The starting design is a 92-residue minibinder of two helices joined by a short loop, lying along a largely helical target. That target is a Peptostreptococcaceae protein of the WXG100 family, or possibly one domain of it.

Target sequence: MGKNREYLINREQYKKIKKYDHAQMDRWIREFVKNIKTDMREEYKEDIDKNEEVVNEMSKIYTLAIQEALENTKGIGSKIMESFKENYNKALDERLKNNDMLKSEKSE

Starting design: DDDDDDDEKKKKKLLGIAKKLIDSVLKEAKEKLKDIKEQFQKIMDGDEVFYLPGEVRKLKKELKEQKKQFKKDLEKIGKKILDKLQKIAESQ

Predicted complex (target, then binder):
């Protein structure tokens, strides 16, 4: 059983370009790269911008969750750790679940 | 001799520490994102074509690894605050 490999060009494109001379091939490659770069710039810019929004939003969520957990933690000595842990995990889970921007991060 | 006031001061101090730690992790994440963006621009501005898909794939991997590292760093901050609370409880 052979491996299928994803090629940059399909068979229809290959049938055309294999008849090209050197100058035709050079121009086709330059245009092909230009089109790929245009698509990659848009896709990767969107990925970077989304990641910047994610890191900002997560930092806010973690700050608010810690703040809420500390405010709701009432200390009797050694029980303060368990109280904080429970309140923090609850506050964090609720904020992460309810954030529409971050829901796609769980699919990975 | 008012225990509520002491606890409130300790909570405010811990929150301040948490905010500083989160800001540091956020700053590191943004610097890494800037580096990845600059590497991408260099690849797009270059004349090399034969390795373009592979180099973009490597940068997409770096972006994904940066997300994972950022999440891990944030999770560690919660543990650091818990550890500081434990030390406070043991000193009382």
């Amino acid at each position: 059983m052979g491996k299928n490999r994803e090629y940059l060009i399909n068979r229809e494109q290959y049938k055309k370009i294999k008849k090209y001379d050197h100058a035709q091939m050079d121009r086709w490659i330059r245009e092909f790269v230009k089109n790929i770069k245009t698509d990659m710039r848009e896709e990767y810019k969107e990925d970077i911008d989304k990641n910047e929004e994610v890191v900002n939003e997560m930092s806010k969520i973690y700050t608010l969750a810690i703040q809420e957990a500390l405010e709701n933690t009432k200390g009797i000595g050694s029980k303060i750790m368990e109280s904080f842990k429970e309140n923090y995990n609850k506050a964090l889970d609720e904020r992460l679940k309810n954030n529409d921007m971050l829901k796609s991060e769980k699919s990975e | 001799d008012d225990d509520d006031d002491d606890d409130e001061k300790k909570k405010k101090k811990l929150l301040g520490i948490a905010k500083k730690l989160i800001d540091s992790v956020l700053k590191e994440a943004k610097e890494k994102l800037k580096d990845i963006k600059e590497q991408f621009q260099k690849i797009m501005d270059g004349d090399e074509v034969f390795y373009l898909p592979g180099e973009v794939r490597k940068l997409k991997k770096e972006l994904k690894e940066q997300k994972k590292q950022f999440k891990k760093d944030l999770e560690k901050i919660g543990k650091k605050i818990l550890d500081k609370l434990q030390k406070i409880a043991e000193s009382q």

The binder's first helix runs from target Leu70, past Tyr62 and Val55, to Arg41. Its second helix returns by way of target Tyr44, Asn51 and Met58 to reach Phe84. Every structure here is a model, and every verdict on binding comes from a computed assessment of the interface, not from measurement. We compare each mutant with the parent sequence, the best design up to that point.

## Positions 15, 46, 49 and 67

We begin with Leu15Thr, Gly46Phe, Val49Ser and Lys67Tyr together, and this mutant scores below the parent sequence. Binder positions 15 and 49 give up their packing on target Gln67 and Val33, while Phe46 keeps the backbone hydrogen bond to target Lys37. Tyr67 trades a salt bridge with target Glu105 for contacts with Tyr44, Asp47 and Asn51. The whole binder also shifts, so we cannot blame any one substitution.

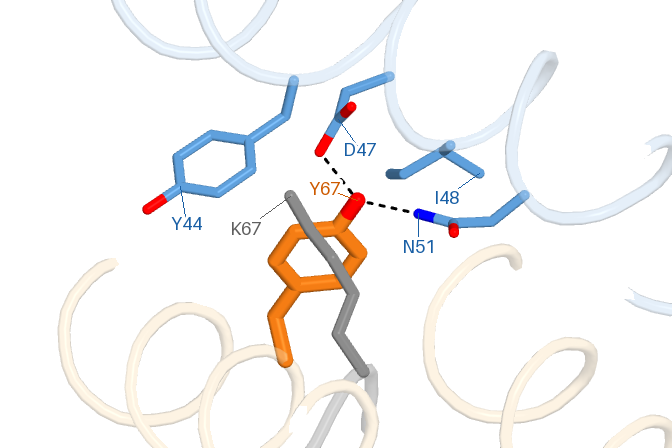
Lys67Tyr near target Tyr44, Asp47, Ile48 and Asn51, with the old binder laid onto the new pose, the old side chain gray, the new one orange and target residues blue. Only one of the repeated predictions is pictured each time, with dashes for its possible hydrogen bonds; a bond that most other predictions lack is treated as absent in the text.

## Position 85

With Leu85Asp, predicted binding is weaker. The leucine rests against target Phe84, whereas the aspartate finds no lasting partner. A short, charged side chain is probably a poor match for that aromatic surface.

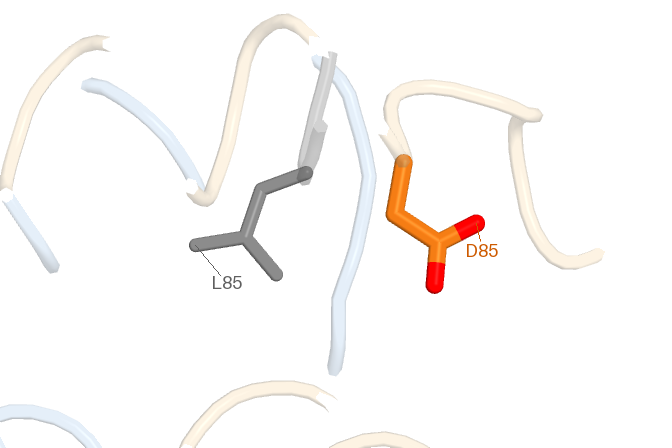
Leu85Asp, with the old binder laid onto the new pose and no target residue near enough to draw.

## Position 82

Leu82Ile only rearranges the side chain's atoms, yet the modelled interface deteriorates. Isoleucine keeps target Phe84 and Lys85 but exchanges Met81 for Tyr88, and the binder moves. Branching next to the backbone may fit this spot less well.

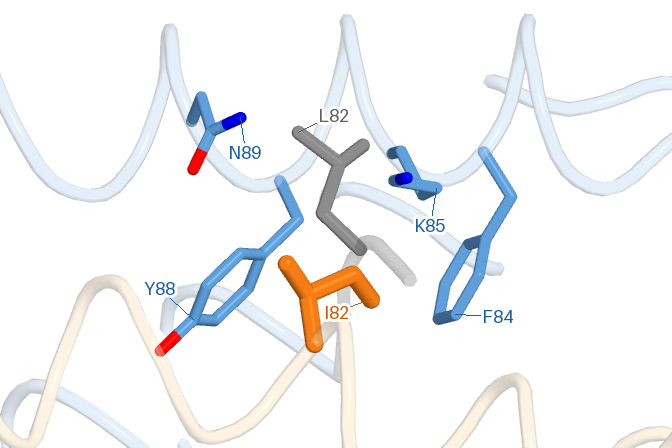
Leu82Ile beside target Phe84, Lys85, Tyr88 and Asn89, with the old binder laid onto the new pose.

## Position 66

Gln66Asn scores about level with the parent sequence, which we keep. The shorter amide loses the hydrogen bond to target Asn51, suggesting that this bond contributes little.

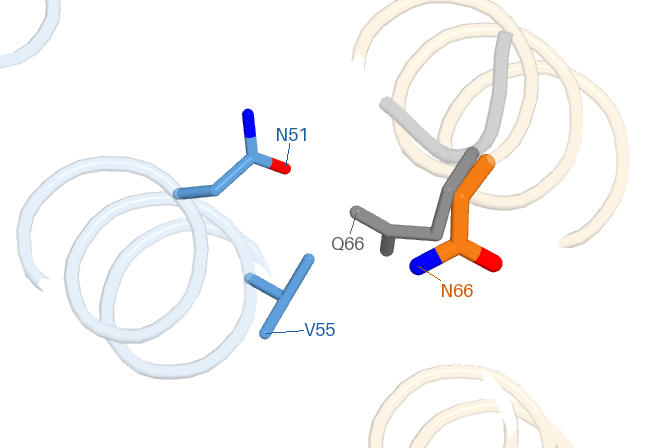
Gln66Asn near target Asn51 and Val55.

## Position 10

Lys10Ile leaves predicted binding essentially unchanged. The lysine has no steady partner, and isoleucine only grazes target Ile76, apparently too lightly to matter.

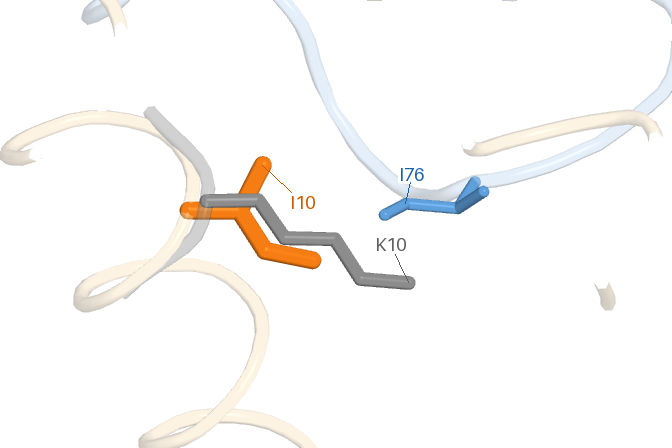
Lys10Ile near target Ile76.

## Position 66 again

Gln66Arg scores far below the parent sequence. The model cannot place this mutant reliably, so we have no new contacts to read. Since asparagine loses the bond to target Asn51 harmlessly, arginine's bulk or charge is the likelier problem.

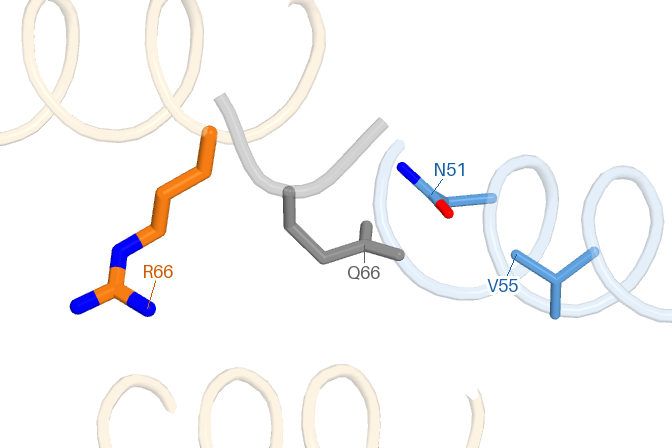
Gln66Arg near target Asn51 and Val55, with the mutant laid onto the parent's pose.

## Position 29

After Ala29Met, the modelled interface is about as good as before. Methionine packs against target Val55, which alanine only brushes. Meanwhile, binder Ile36, Leu59 and Lys60 lose their packing on target Tyr44, perhaps cancelling the gain.

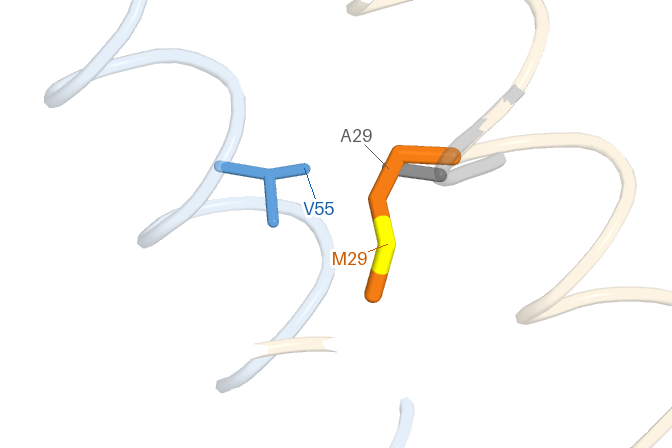
Ala29Met beside target Val55.

## Position 60

Lys60Phe gives weaker predicted binding. The ring still lies against target Tyr44 and adds Asp47, but it cannot replace lysine's salt bridge to Glu43. Positive charge seems to suit this acidic neighborhood better.

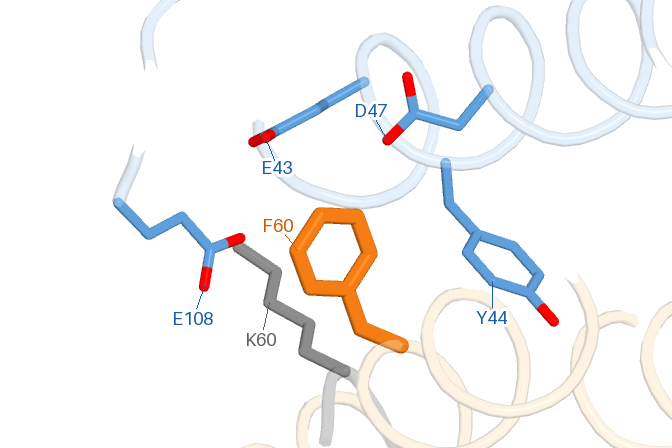
Lys60Phe with target Glu43, Tyr44, Asp47 and Glu108.

## Position 59

Leu59Val also scores below the parent sequence. Leucine packs on target Tyr44 and makes a backbone hydrogen bond to it, while valine does neither and just skims Met40. It is probably too short to support the tyrosine.

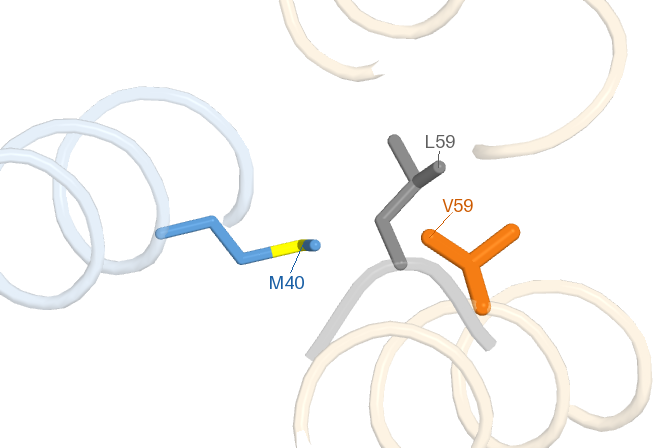
Leu59Val near target Met40, with the old binder laid onto the new pose.

## Position 74

Leu74Phe makes no appreciable difference to predicted binding. Phenylalanine keeps target Met58 and Tyr62 and adds Ser59, though binder Phe70 loses touch with Met58. Either hydrophobic side chain appears to serve.

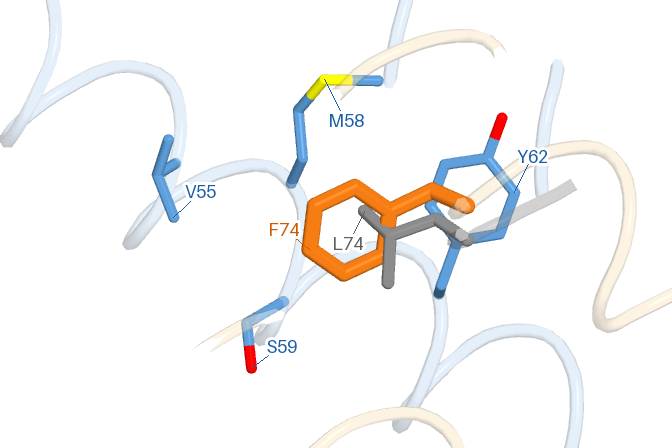
Leu74Phe among target Val55, Met58, Ser59 and Tyr62.

## Position 64

Lys64Glu reverses a charge and scores much like the parent sequence. Lysine has only a glancing contact with target Glu108, so there is presumably little to lose when glutamate makes none.

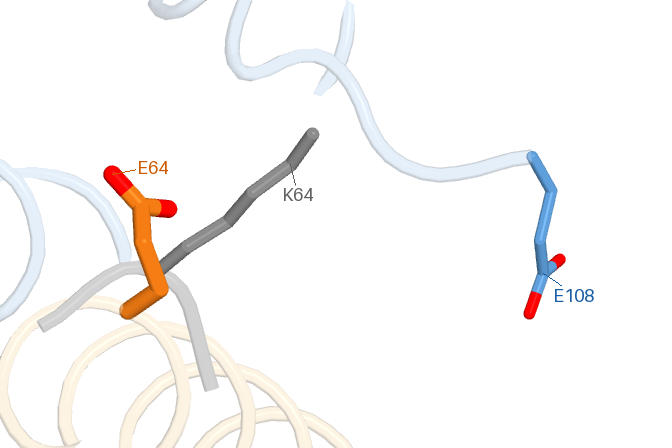
Lys64Glu near target Glu108.

## Positions 14, 19, 63 and 70

Next come Leu14Gln, Lys19Glu, Leu63Gln and Phe70Met, and the modelled interface deteriorates sharply. No dependable placement emerges. In the parent sequence, binder Leu14 covers target Leu70, Lys19 meets Thr63, Leu63 lies across Asp47, Ile48 and Asn51, and Phe70 covers Val55 and Met58. Making two packed leucines polar is a plausible cause, but we cannot separate the four substitutions.

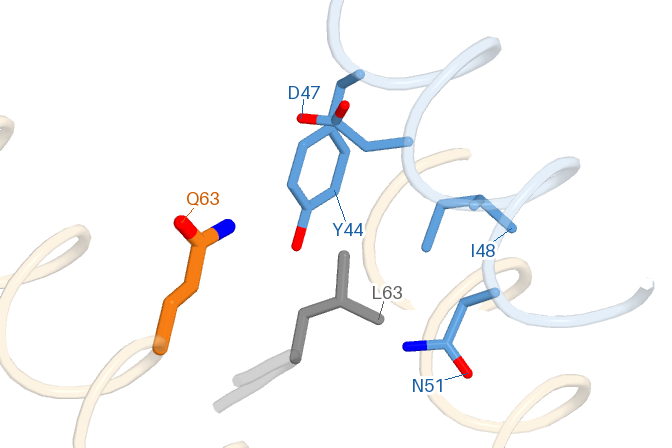
Leu63Gln near target Tyr44, Asp47, Ile48 and Asn51, with the mutant laid onto the parent's pose.

## Position 43

For Ile43Glu, predicted binding is far weaker, again with no trustworthy arrangement of the two chains. The isoleucine hardly reaches target Lys37, so interface contacts do not explain this. It might instead support the binder's own fold near the loop.

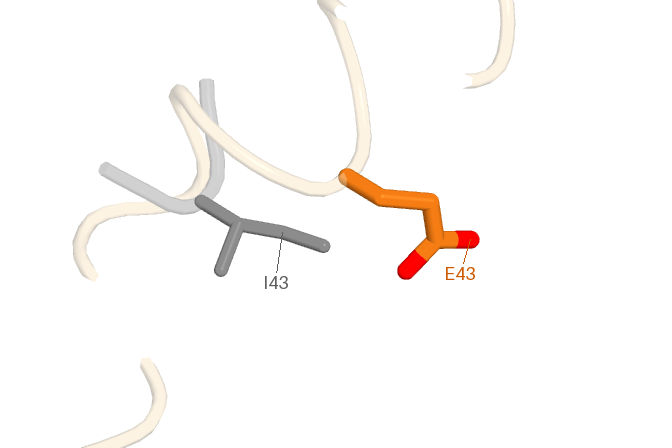
Ile43Glu, with the mutant laid onto the parent's pose and no target residue near enough to draw.

## Position 78

Gly78Val scores above the parent sequence. Glycine makes only faint contact with target Phe84 and Tyr88, whereas valine packs against Tyr62, Ile66 and Tyr88, apparently filling a hydrophobic gap. Replacing glycine may also steady the helix. Binder Glu75 and Gln92 gain hydrogen bonds to target Tyr62 and the Gly77 backbone, respectively. This mutant becomes our parent sequence.

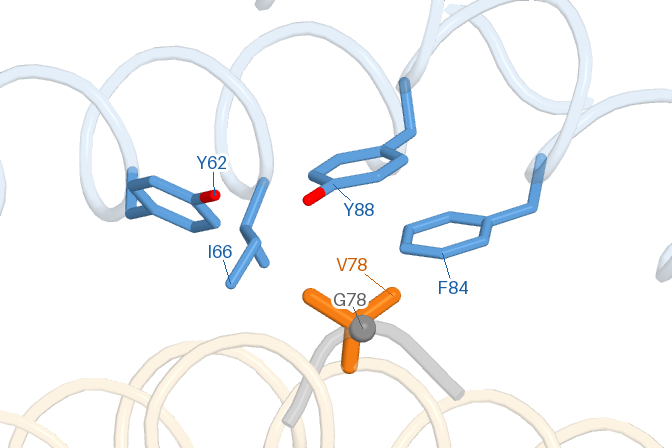
Gly78Val among target Tyr62, Ile66, Phe84 and Tyr88.

## Positions 15, 26, 29 and 56

On that background we add Leu15Ala, Leu26Gln, Ala29Ser and Val56Leu, and the modelled interface improves. Gln26 gives up packing on target Val55 but keeps Ser59 and hydrogen-bonds to Asn56, a natural partner for an amide. Binder Ser29 now sits against that valine. Leu56 packs on target Met40 and Tyr44, where the shorter side chain only grazed the methionine. Ala15 loses most of its contact with target Gln67. The credit belongs to the group, and all four carry forward.

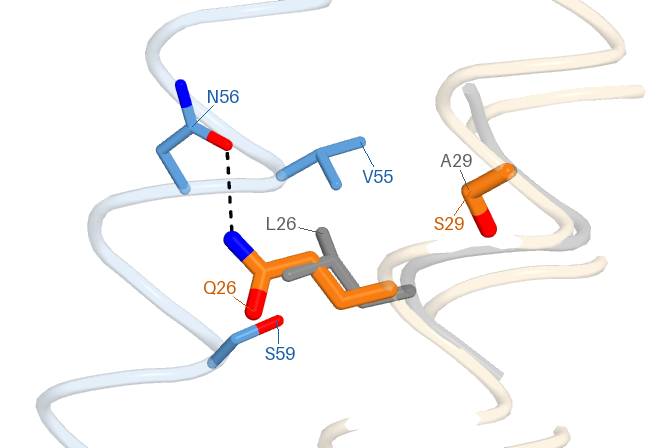
Leu26Gln and Ala29Ser beside target Val55, Asn56 and Ser59.

## Positions 13, 66, 71 and 82

Combining Lys13Asn, Gln66Asn, Lys71Phe and Leu82Met gives weaker predicted binding than the new parent sequence. Position 13 has no steady target contact either way, and Met82 keeps the leucine's partners. Asn66 drops the bond to target Asn51, a loss tolerated earlier. Phe71 packs on target Val54 and Met58 but forfeits the salt bridge to Glu105, making it a reasonable, though unproven, suspect.

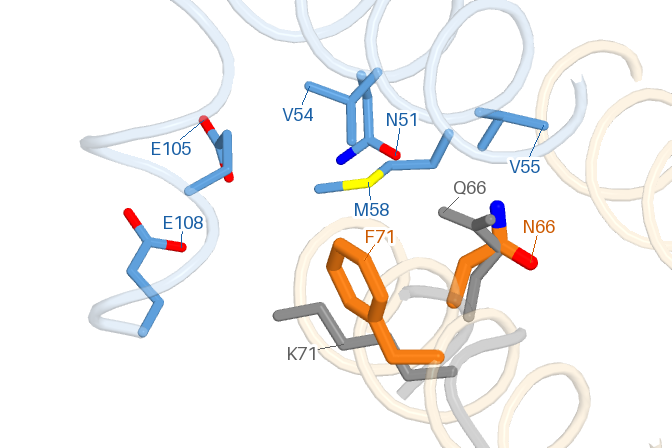
Lys71Phe and Gln66Asn with target Asn51, Val54, Val55, Met58, Glu105 and Glu108.

## The final design

The best design carries Leu15Ala, Leu26Gln, Ala29Ser, Val56Leu and Gly78Val. It scores far above the starting design, and its interface is predicted with confidence.

Final sequence: DDDDDDDEKKKKKLAGIAKKLIDSVQKESKEKLKDIKEQFQKIMDGDEVFYLPGELRKLKKELKEQKKQFKKDLEKIVKKILDKLQKIAESQ

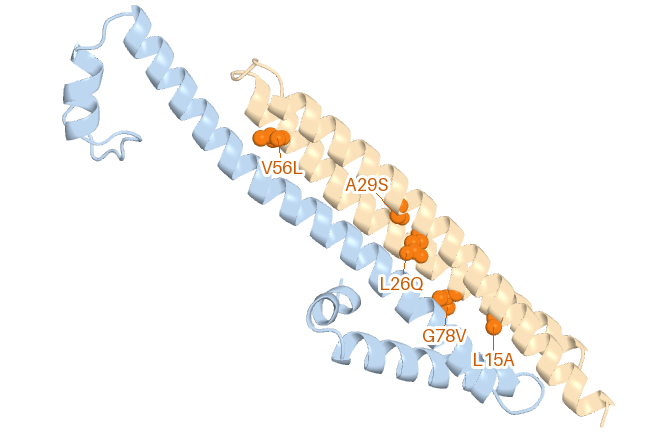
The final complex, with the target pale blue, the binder pale orange and the side chains that differ from the start shown as orange spheres.

So what does this target want? The predictions favor hydrophobic side chains around its aromatic residues: valine at binder position 78 against target Tyr62 and Tyr88, and leucines at binder positions 82 and 85 against target Phe84. Position 74 takes leucine or phenylalanine. Near target Tyr44, they prefer leucine at binder position 59 and lysine at 60, although neither keeps a steady contact in the final model.

Less certainly, because these positions change only in groups, the predictions favor leucines at binder positions 14, 56 and 63, phenylalanine at 70, glutamine at 26 facing target Asn56, and lysines at 67 and 71 pairing with target Glu105.

They disfavor acidic residues at binder positions 43 and 85, arginine at 66, phenylalanine at 60, and early branching at 59 or 82. Added bulk at 29 or 74 brings no predicted gain, and neither do the changes tried at the fringe positions 10 and 64.